# Editing a minibinder against a Spirochaetota cyclic nucleotide-binding protein

The target was a cyclic nucleotide-binding domain-containing protein from Spirochaetota.

Target sequence: MVDTGTLQAYSLFGGLTVEQIDLIRPLMGTAVFNSGEAIIREGDPNDSIYFIVEGRVEVTRCGVLIVELPEGQTFGEMELLDVMPSVATVTASLPVRLVIISNKCVRTMYSRDPKVFGIMMMNLARDLSRRLRRMDEMACAASENPVGFLRHPAETQTVQSLD

Starting binder: MSEEARVFLKGMAEIVRVMRRRRGDEESSEEPSEIMKIFAESVEKYGFEEIKKLLSEEDLKFFERLAKR

Predicted structure:
């Protein structure tokens, strides 16, 4: 299992003490995937949040690359939060080591220490919020949006006509 | 209210906020997630009034829809 000091450095575990991380470490799973292996396939059910301790994954949808996620990032959380089949395939692009936070882990974490659960929910929400903001910025740049987000507003005029 | 309760409720509110931003008004699954079940249980433990203080009106309406599933 990944040591406590290493976990503590990542945003998902931020604000937790050594004792608090040690409380939840036995509840978490681990997995290793080789480059090219699928971790989650489109349409499959998912009951876990995956945290990348080492390596990198690619998120694809209908064969199109959506985003790459490096160590320190999570995936699978939206299907877990909203109970839906995966809308994307997640594939290891390098050998990857994962920490797995299942529904059982989440339930036990809450039962043992609601404060730890709350801190992790705050950390997860912040990570997701940052990712959504980054995706919005990339979408605006790609669409050449004329409103407020670009150095060259004139290059974004054609995007407004596509509404 | 205890520090434990305050931190828990703040974490819950942040997740609700992010979920609504992602989902908007789209229909969600008929089944509550394990995390949403925990949030619904917390209403019985900590009271609805404390949660109402942490959420915007829009986020609160979204939470109420999730909690009713």

All structures and binding effects here were predicted, and only experiments could confirm them.

## E3I, I15V and S42L

In binder helix 1, E3 formed a salt bridge with target K115, and I15 met target M121, L124 and A125. S42, in helix 2, grazed target Y110. The mutant greatly underperformed in silico, so the starting design remained the parent. I3 had no steady partner and V15 reached only target L81 and A125; bulkier L42 may also have crowded its surroundings.

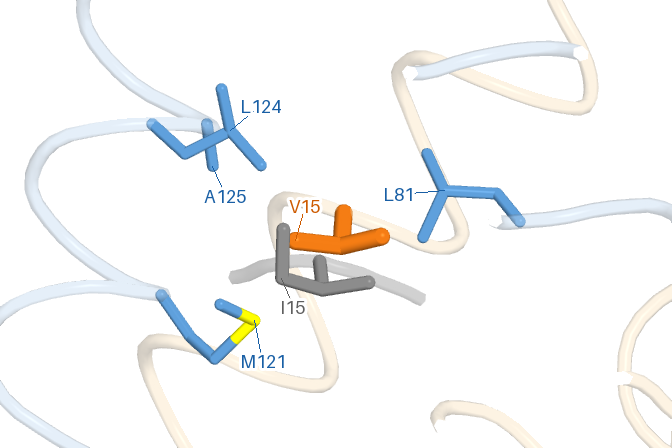
I15V beside target L81, M121, L124 and A125, with the old side chain gray, the new orange and the target blue. Each close-up shows one of several predicted models, with close polar atoms joined by dashes; a bond that most other predictions lack is treated as absent in the text.

## I15V, R21V and R22V

I15 was shortened again, along with two helix 1 arginines: R21 touched target S129, L132 and D136, and R22 touched target M78 and L132. The computed effect was neutral, and the parent stayed. The valines kept hydrophobic contacts with target M121, L132 and M78, respectively, so I15V alone probably did not explain the previous loss.

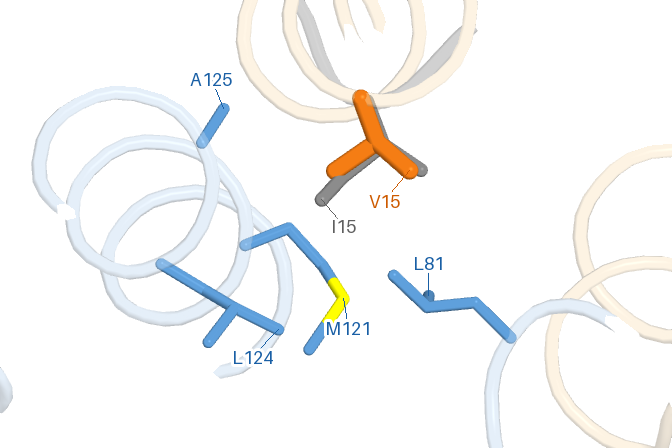
I15V near target L81, M121, L124 and A125.

## E4M, P32R and I38A

Helix 1's E4 touched target P114, the loop's P32 brushed target V83, and helix 2's I38 lay against target V106, R107, Y110 and F117. These edits were computed to be strongly unfavorable. No reliable binding arrangement emerged, leaving lost hydrophobic bulk at position 38 only a possible cause.

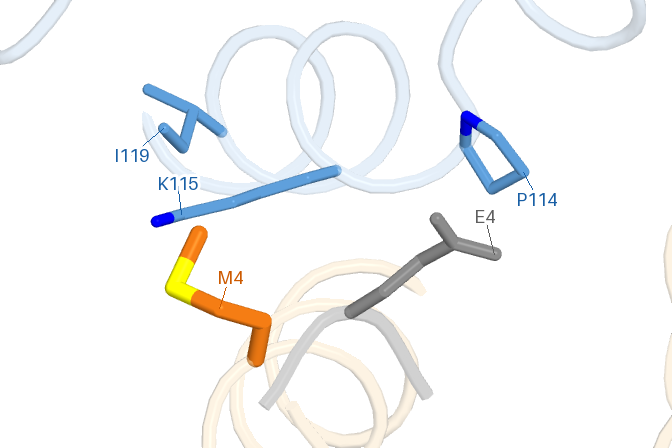
E4M overlaid on the parent's pose, near target P114, K115 and I119.

## E31D, F39A and E41L

Loop residue E31 skimmed target V83; in helix 2, F39 met target F117 and E41 paired with target R107. The mutant was predicted to destabilize the complex severely. D31 and L41 made only glancing contacts, and A39 lost target F117, suggesting that the aromatic pairing mattered.

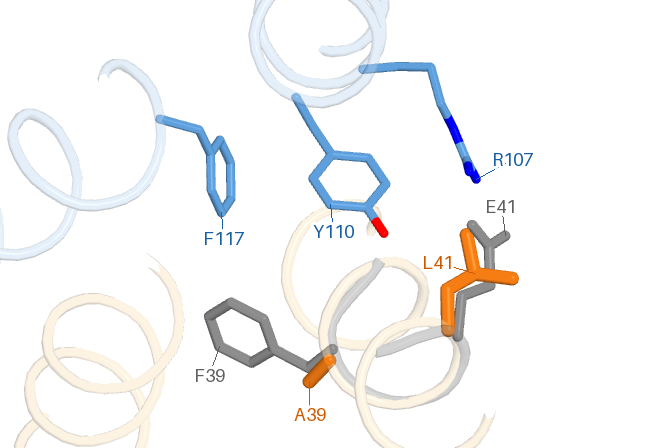
E41L and F39A with target R107, Y110 and F117.

## K10E, E14S and R23F

Along helix 1, K10 leaned on target M122, E14 grazed it, and R23 formed a salt bridge with target D82. This mutant outperformed the parent in silico and replaced it. S14 took over the contact with target M122, while F23 met target M78, D82 and M84. An aromatic ring plausibly suited those methionines, though no edit was tested alone.

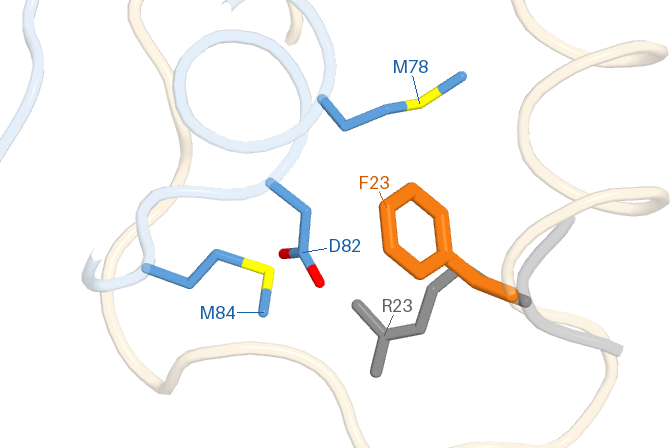
R23F among target M78, D82 and M84.

## E4P, G11A and R21F

In helix 1, E4 touched target P114 and K115, G11 lay near target G118, M121 and M122, and R21 bonded to target S129 and D136. The combination was computed to be highly unfavorable. P4 lost target P114, F21 kept only target L132, and A11 pressed against all three neighbors. Its added methyl may have hindered close helix packing.

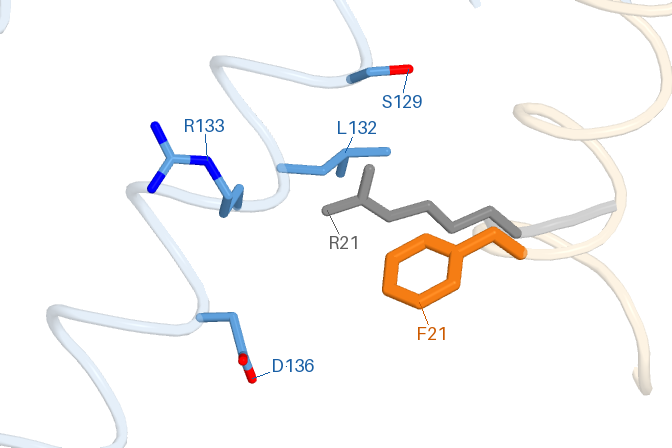
R21F beside target S129, L132, R133 and D136.

## V18A, R21F and I38E

R21F returned with edits to helix 1's V18, which touched target A125 and L128, and to I38, which covered the patch around target F117. The mutant underperformed badly in silico and could not be placed reliably. Burying glutamate against a largely nonpolar surface was one likely cost.

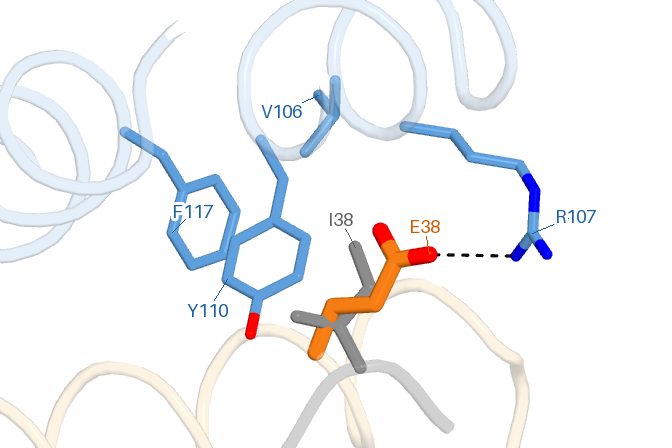
I38E with target V106, R107, Y110 and F117.

## M19L, S28P and S42G

Helix 1's M19 rested on target L81, while the loop's S28 and helix 2's S42 brushed target D82 and Y110, respectively. The edits were predicted to stabilize the complex, and this mutant became the parent. Those contacts persisted, but binder S33 and I35 now engaged target L80, and binder F39 reached target M121. A stiffer loop or subtly reseated helices may have helped.

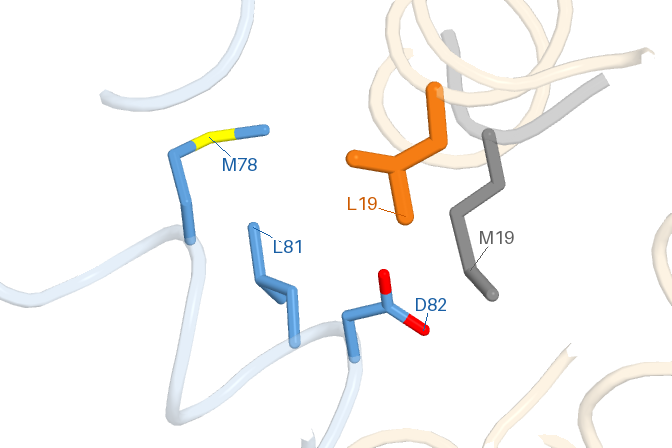
M19L near target M78, L81 and D82.

## V7R, S14N and S29P

In helix 1, V7 touched target K115, G118 and I119, and S14 touched target M122; the loop's S29 skimmed target D82 and M84. Predicted binding hardly changed, and the parent was kept. R7 and N14 retained most contacts and P29 met target V83, suggesting tolerant positions.

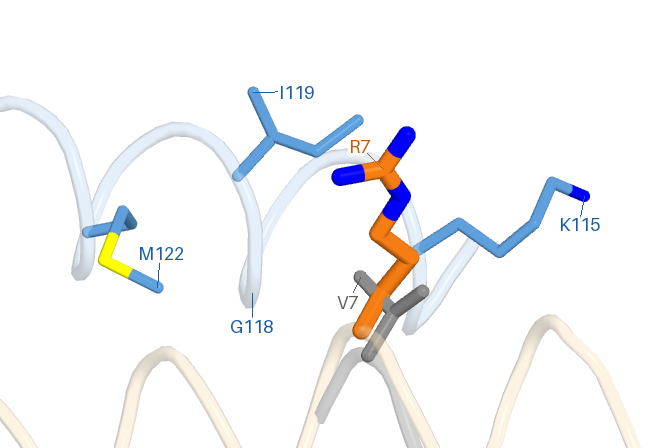
V7R beside target K115, G118, I119 and M122.

## V7A, V18T and E34I

V7 lay by target I119 and V18 by target A125 and L128, while helix 2's E34 touched target N103 and paired with target R107. The mutant tied in silico and was not adopted. A7 kept target K115, T18 met target L128 and S129, and I34 lost the salt bridge, perhaps offset by new ones elsewhere.

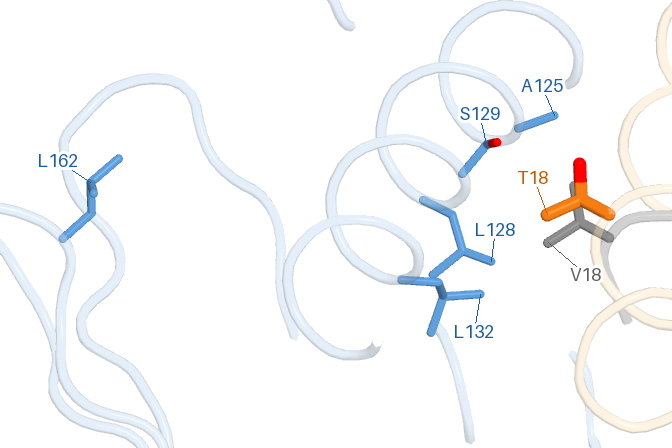
V18T near target A125, L128, S129 and L132.

## R22W, S29Y and S33I

R22 touched target L132; in the loop, S29 grazed target M84 and S33 hydrogen-bonded to the backbone of target L80. The larger replacements were computed to be unfavorable. W22 added target M78 and M135, Y29 spread over target V83 to P85, and I33 met target L81 and V83. The extra contact apparently could not repay losing serine's hydrogen bond.

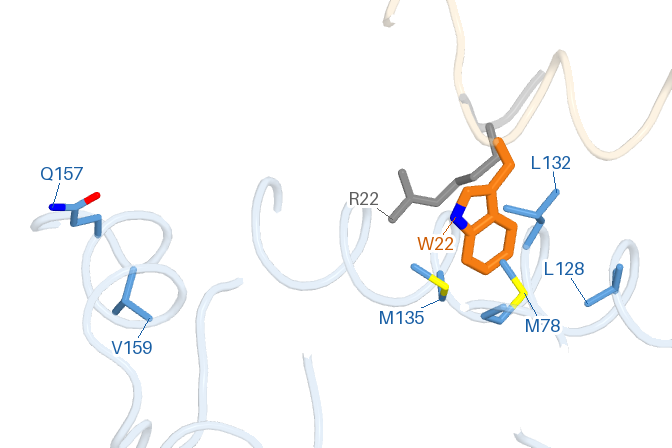
R22W among target M78, L128, L132 and M135.

## R21Y, R22A and I38A

R21 had no steady partner in this parent, R22 met target L132, and I38 spanned target V106, R107, Y110 and F117. The mutant underperformed in silico. Y21 hydrogen-bonded to target D136, but A22 nearly lost contact and A38 gave up target V106 and R107, probably leaving that patch underfilled.

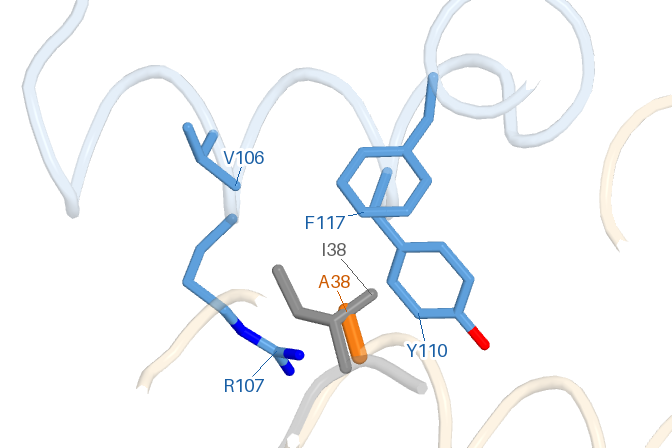
I38A facing target V106, R107, Y110 and F117.

## R21Y, E27D and E41K

The unengaged R21 again became tyrosine, alongside edits to the loop's E27, near target M84, and to E41, paired with target R107. Computed binding stayed level, so the parent remained. Y21 met target L132 and D136 as before, pointing to the alanines in the previous loss. K41 gave up the salt bridge, which seemed dispensable.

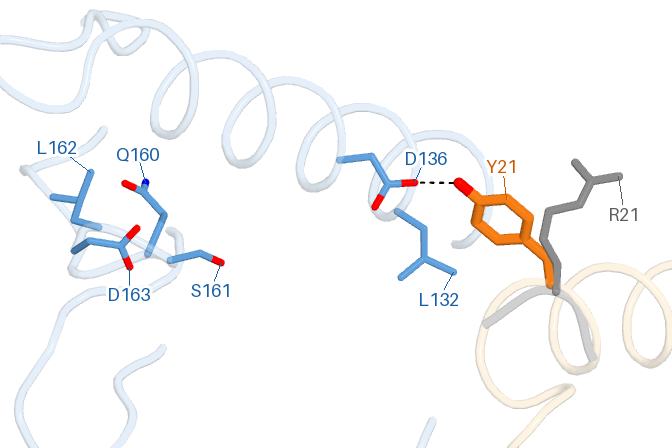
R21Y near target L132, D136 and Q160 to D163.

## F8L, E10R and E41A

Helix 1's F8 sat against target Y110 and F117, E10 grazed target M122, and E41 paired with target R107. The edits were predicted to destabilize the complex. R10 stayed peripheral and A41 lost contact. L8 kept both partners but may have covered their rings less well than phenylalanine.

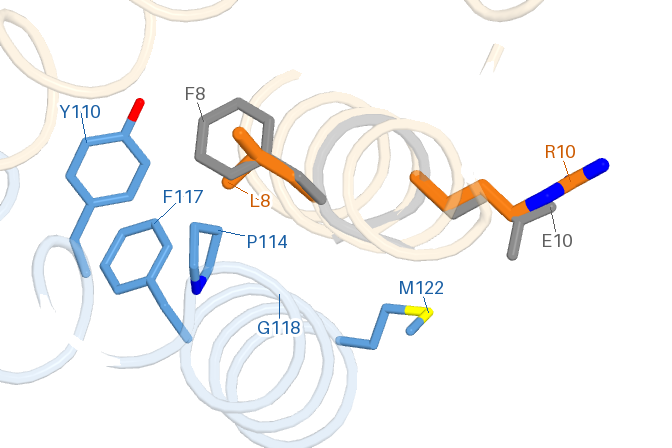
F8L and E10R with target Y110, F117 and M122.

## F8W, E31K and M36R

F8 faced the same aromatic pair, E31 had no lasting contact, and helix 2's M36 brushed target L81. This mutant underperformed by a wide margin in silico. W8 kept its partners and R36 paired with target D82, but binder I35 and F39 both lost target M121. The added bulk may have displaced helix 2.

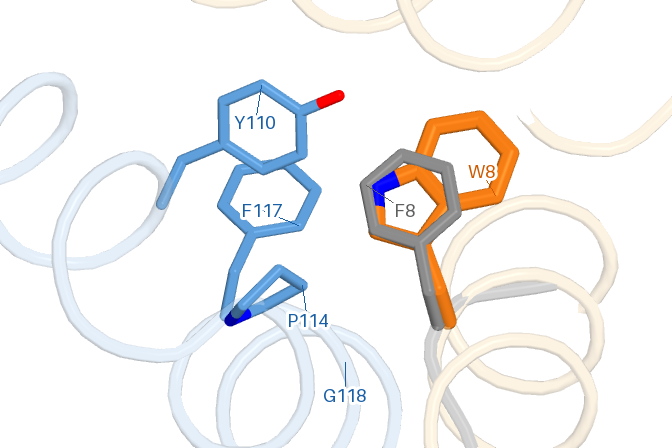
F8W beside target Y110, P114, F117 and G118.

## E10R, I38V and F39L

E10 skimmed target M122, I38 filled the patch including target V106, and F39 bridged target F117 and M121. The computed effect was unfavorable. R10 changed little, but V38 lost target V106 and L39 lost target M121, suggesting that even conservative trimming loosened the fit.

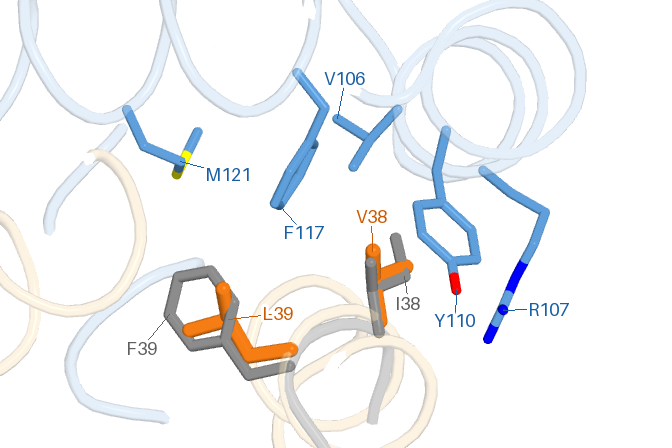
I38V and F39L with target V106, R107, Y110, F117 and M121.

## S29E, E34L and E41R

S29 lay near target M84, while E34 and E41 both formed salt bridges with target R107. The mutant matched the parent in silico and was set aside. E29 met target M84, L34 met target N103, V106 and R107, and R41 met target Y110. Packing apparently substituted for both charge pairs.

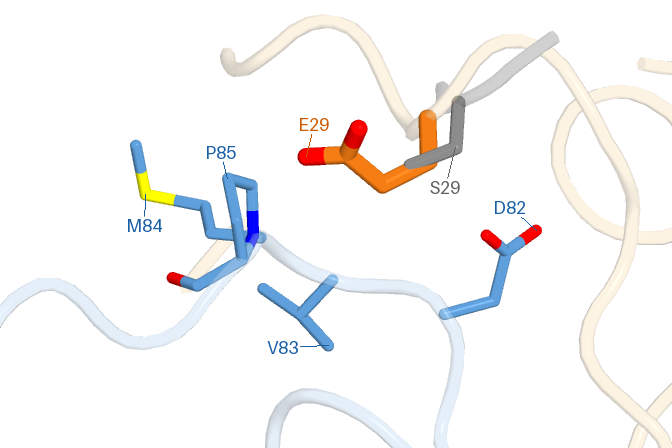
S29E near target D82, V83, M84 and P85.

## R21L, S33Y and I35Q

R21 lacked a steady partner, S33 bonded to the target backbone, and helix 2's I35 nestled against target L80, L81 and M121. Severe destabilization of the complex was predicted. L21 stayed unengaged, Y33 covered target L80 to V83 without the hydrogen bond, and Q35 traded target M121 for V106. The missing bond or a buried polar amide could have been responsible.

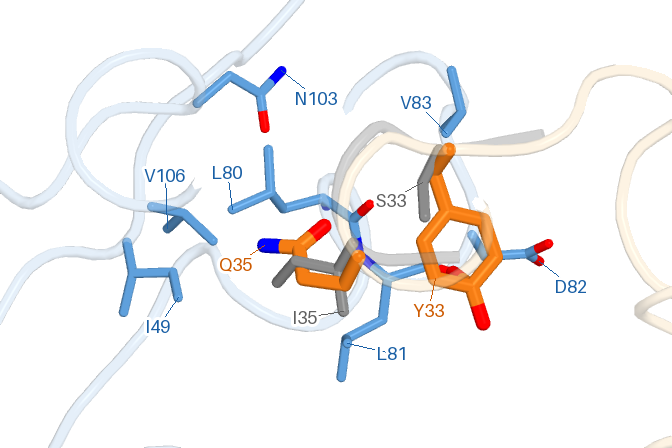
S33Y and I35Q with target L80 to V83, N103 and V106.

## E4D, R22Q and S33E

E4 touched target P114 and K115, R22 touched target L132, and S33 bonded to target L80. The edits were computed to be very unfavorable, with no dependable complex from which to read contacts. Repulsion between binder E33 and target D82 was one possibility.

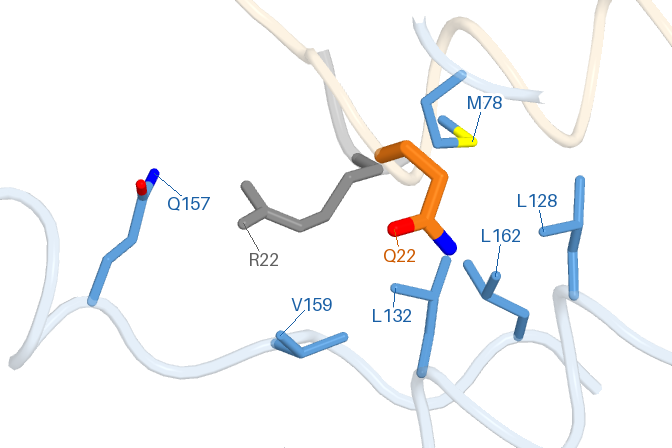
R22Q overlaid on the parent's pose, near target M78, L128 and L132.

## The resulting binder

The best design carried K10E, E14S, M19L, R23F, S28P and S42G, and it far outperformed the starting binder in silico.

Final sequence: MSEEARVFLEGMASIVRVLRRRFGDEEPSEEPSEIMKIFAEGVEKYGFEEIKKLLSEEDLKFFERLAKR

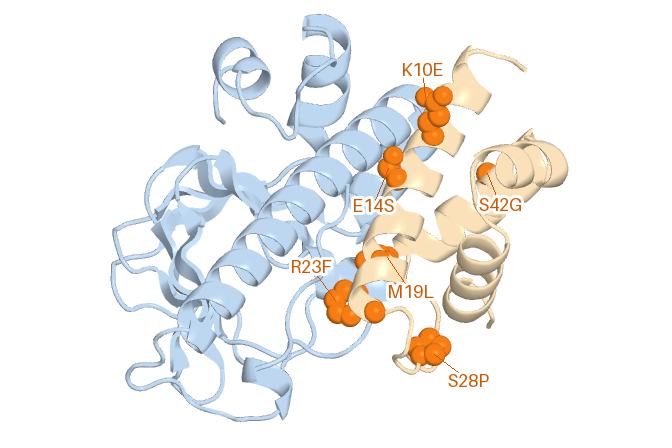
The final complex, with the target pale blue, the binder pale orange and changed side chains as orange spheres.

## What the predictions favored

The predictions favored a closely fitted hydrophobic face, although grouped edits left each position's role an inference. Binder F8, I38 and F39 covered the surface around target Y110 and F117, while binder I15, L19 and I35 covered that around target L81 and M121. Binder F23 met target M78, and a small hydrogen-bonding serine at 33 anchored the loop. Proline at 28 and glycine at 42 accompanied a predicted gain.

The changes to avoid were shrinking binder positions 38 or 39, resizing F8, making 35 or 38 polar, and replacing S33. Every mutant altering binder E4 or G11 also fared poorly, for less certain reasons. Binder positions 7, 21, 29, 34 and 41 could tolerate different chemistry, suggesting that hydrophobic fit mattered more to predicted binding than peripheral salt bridges.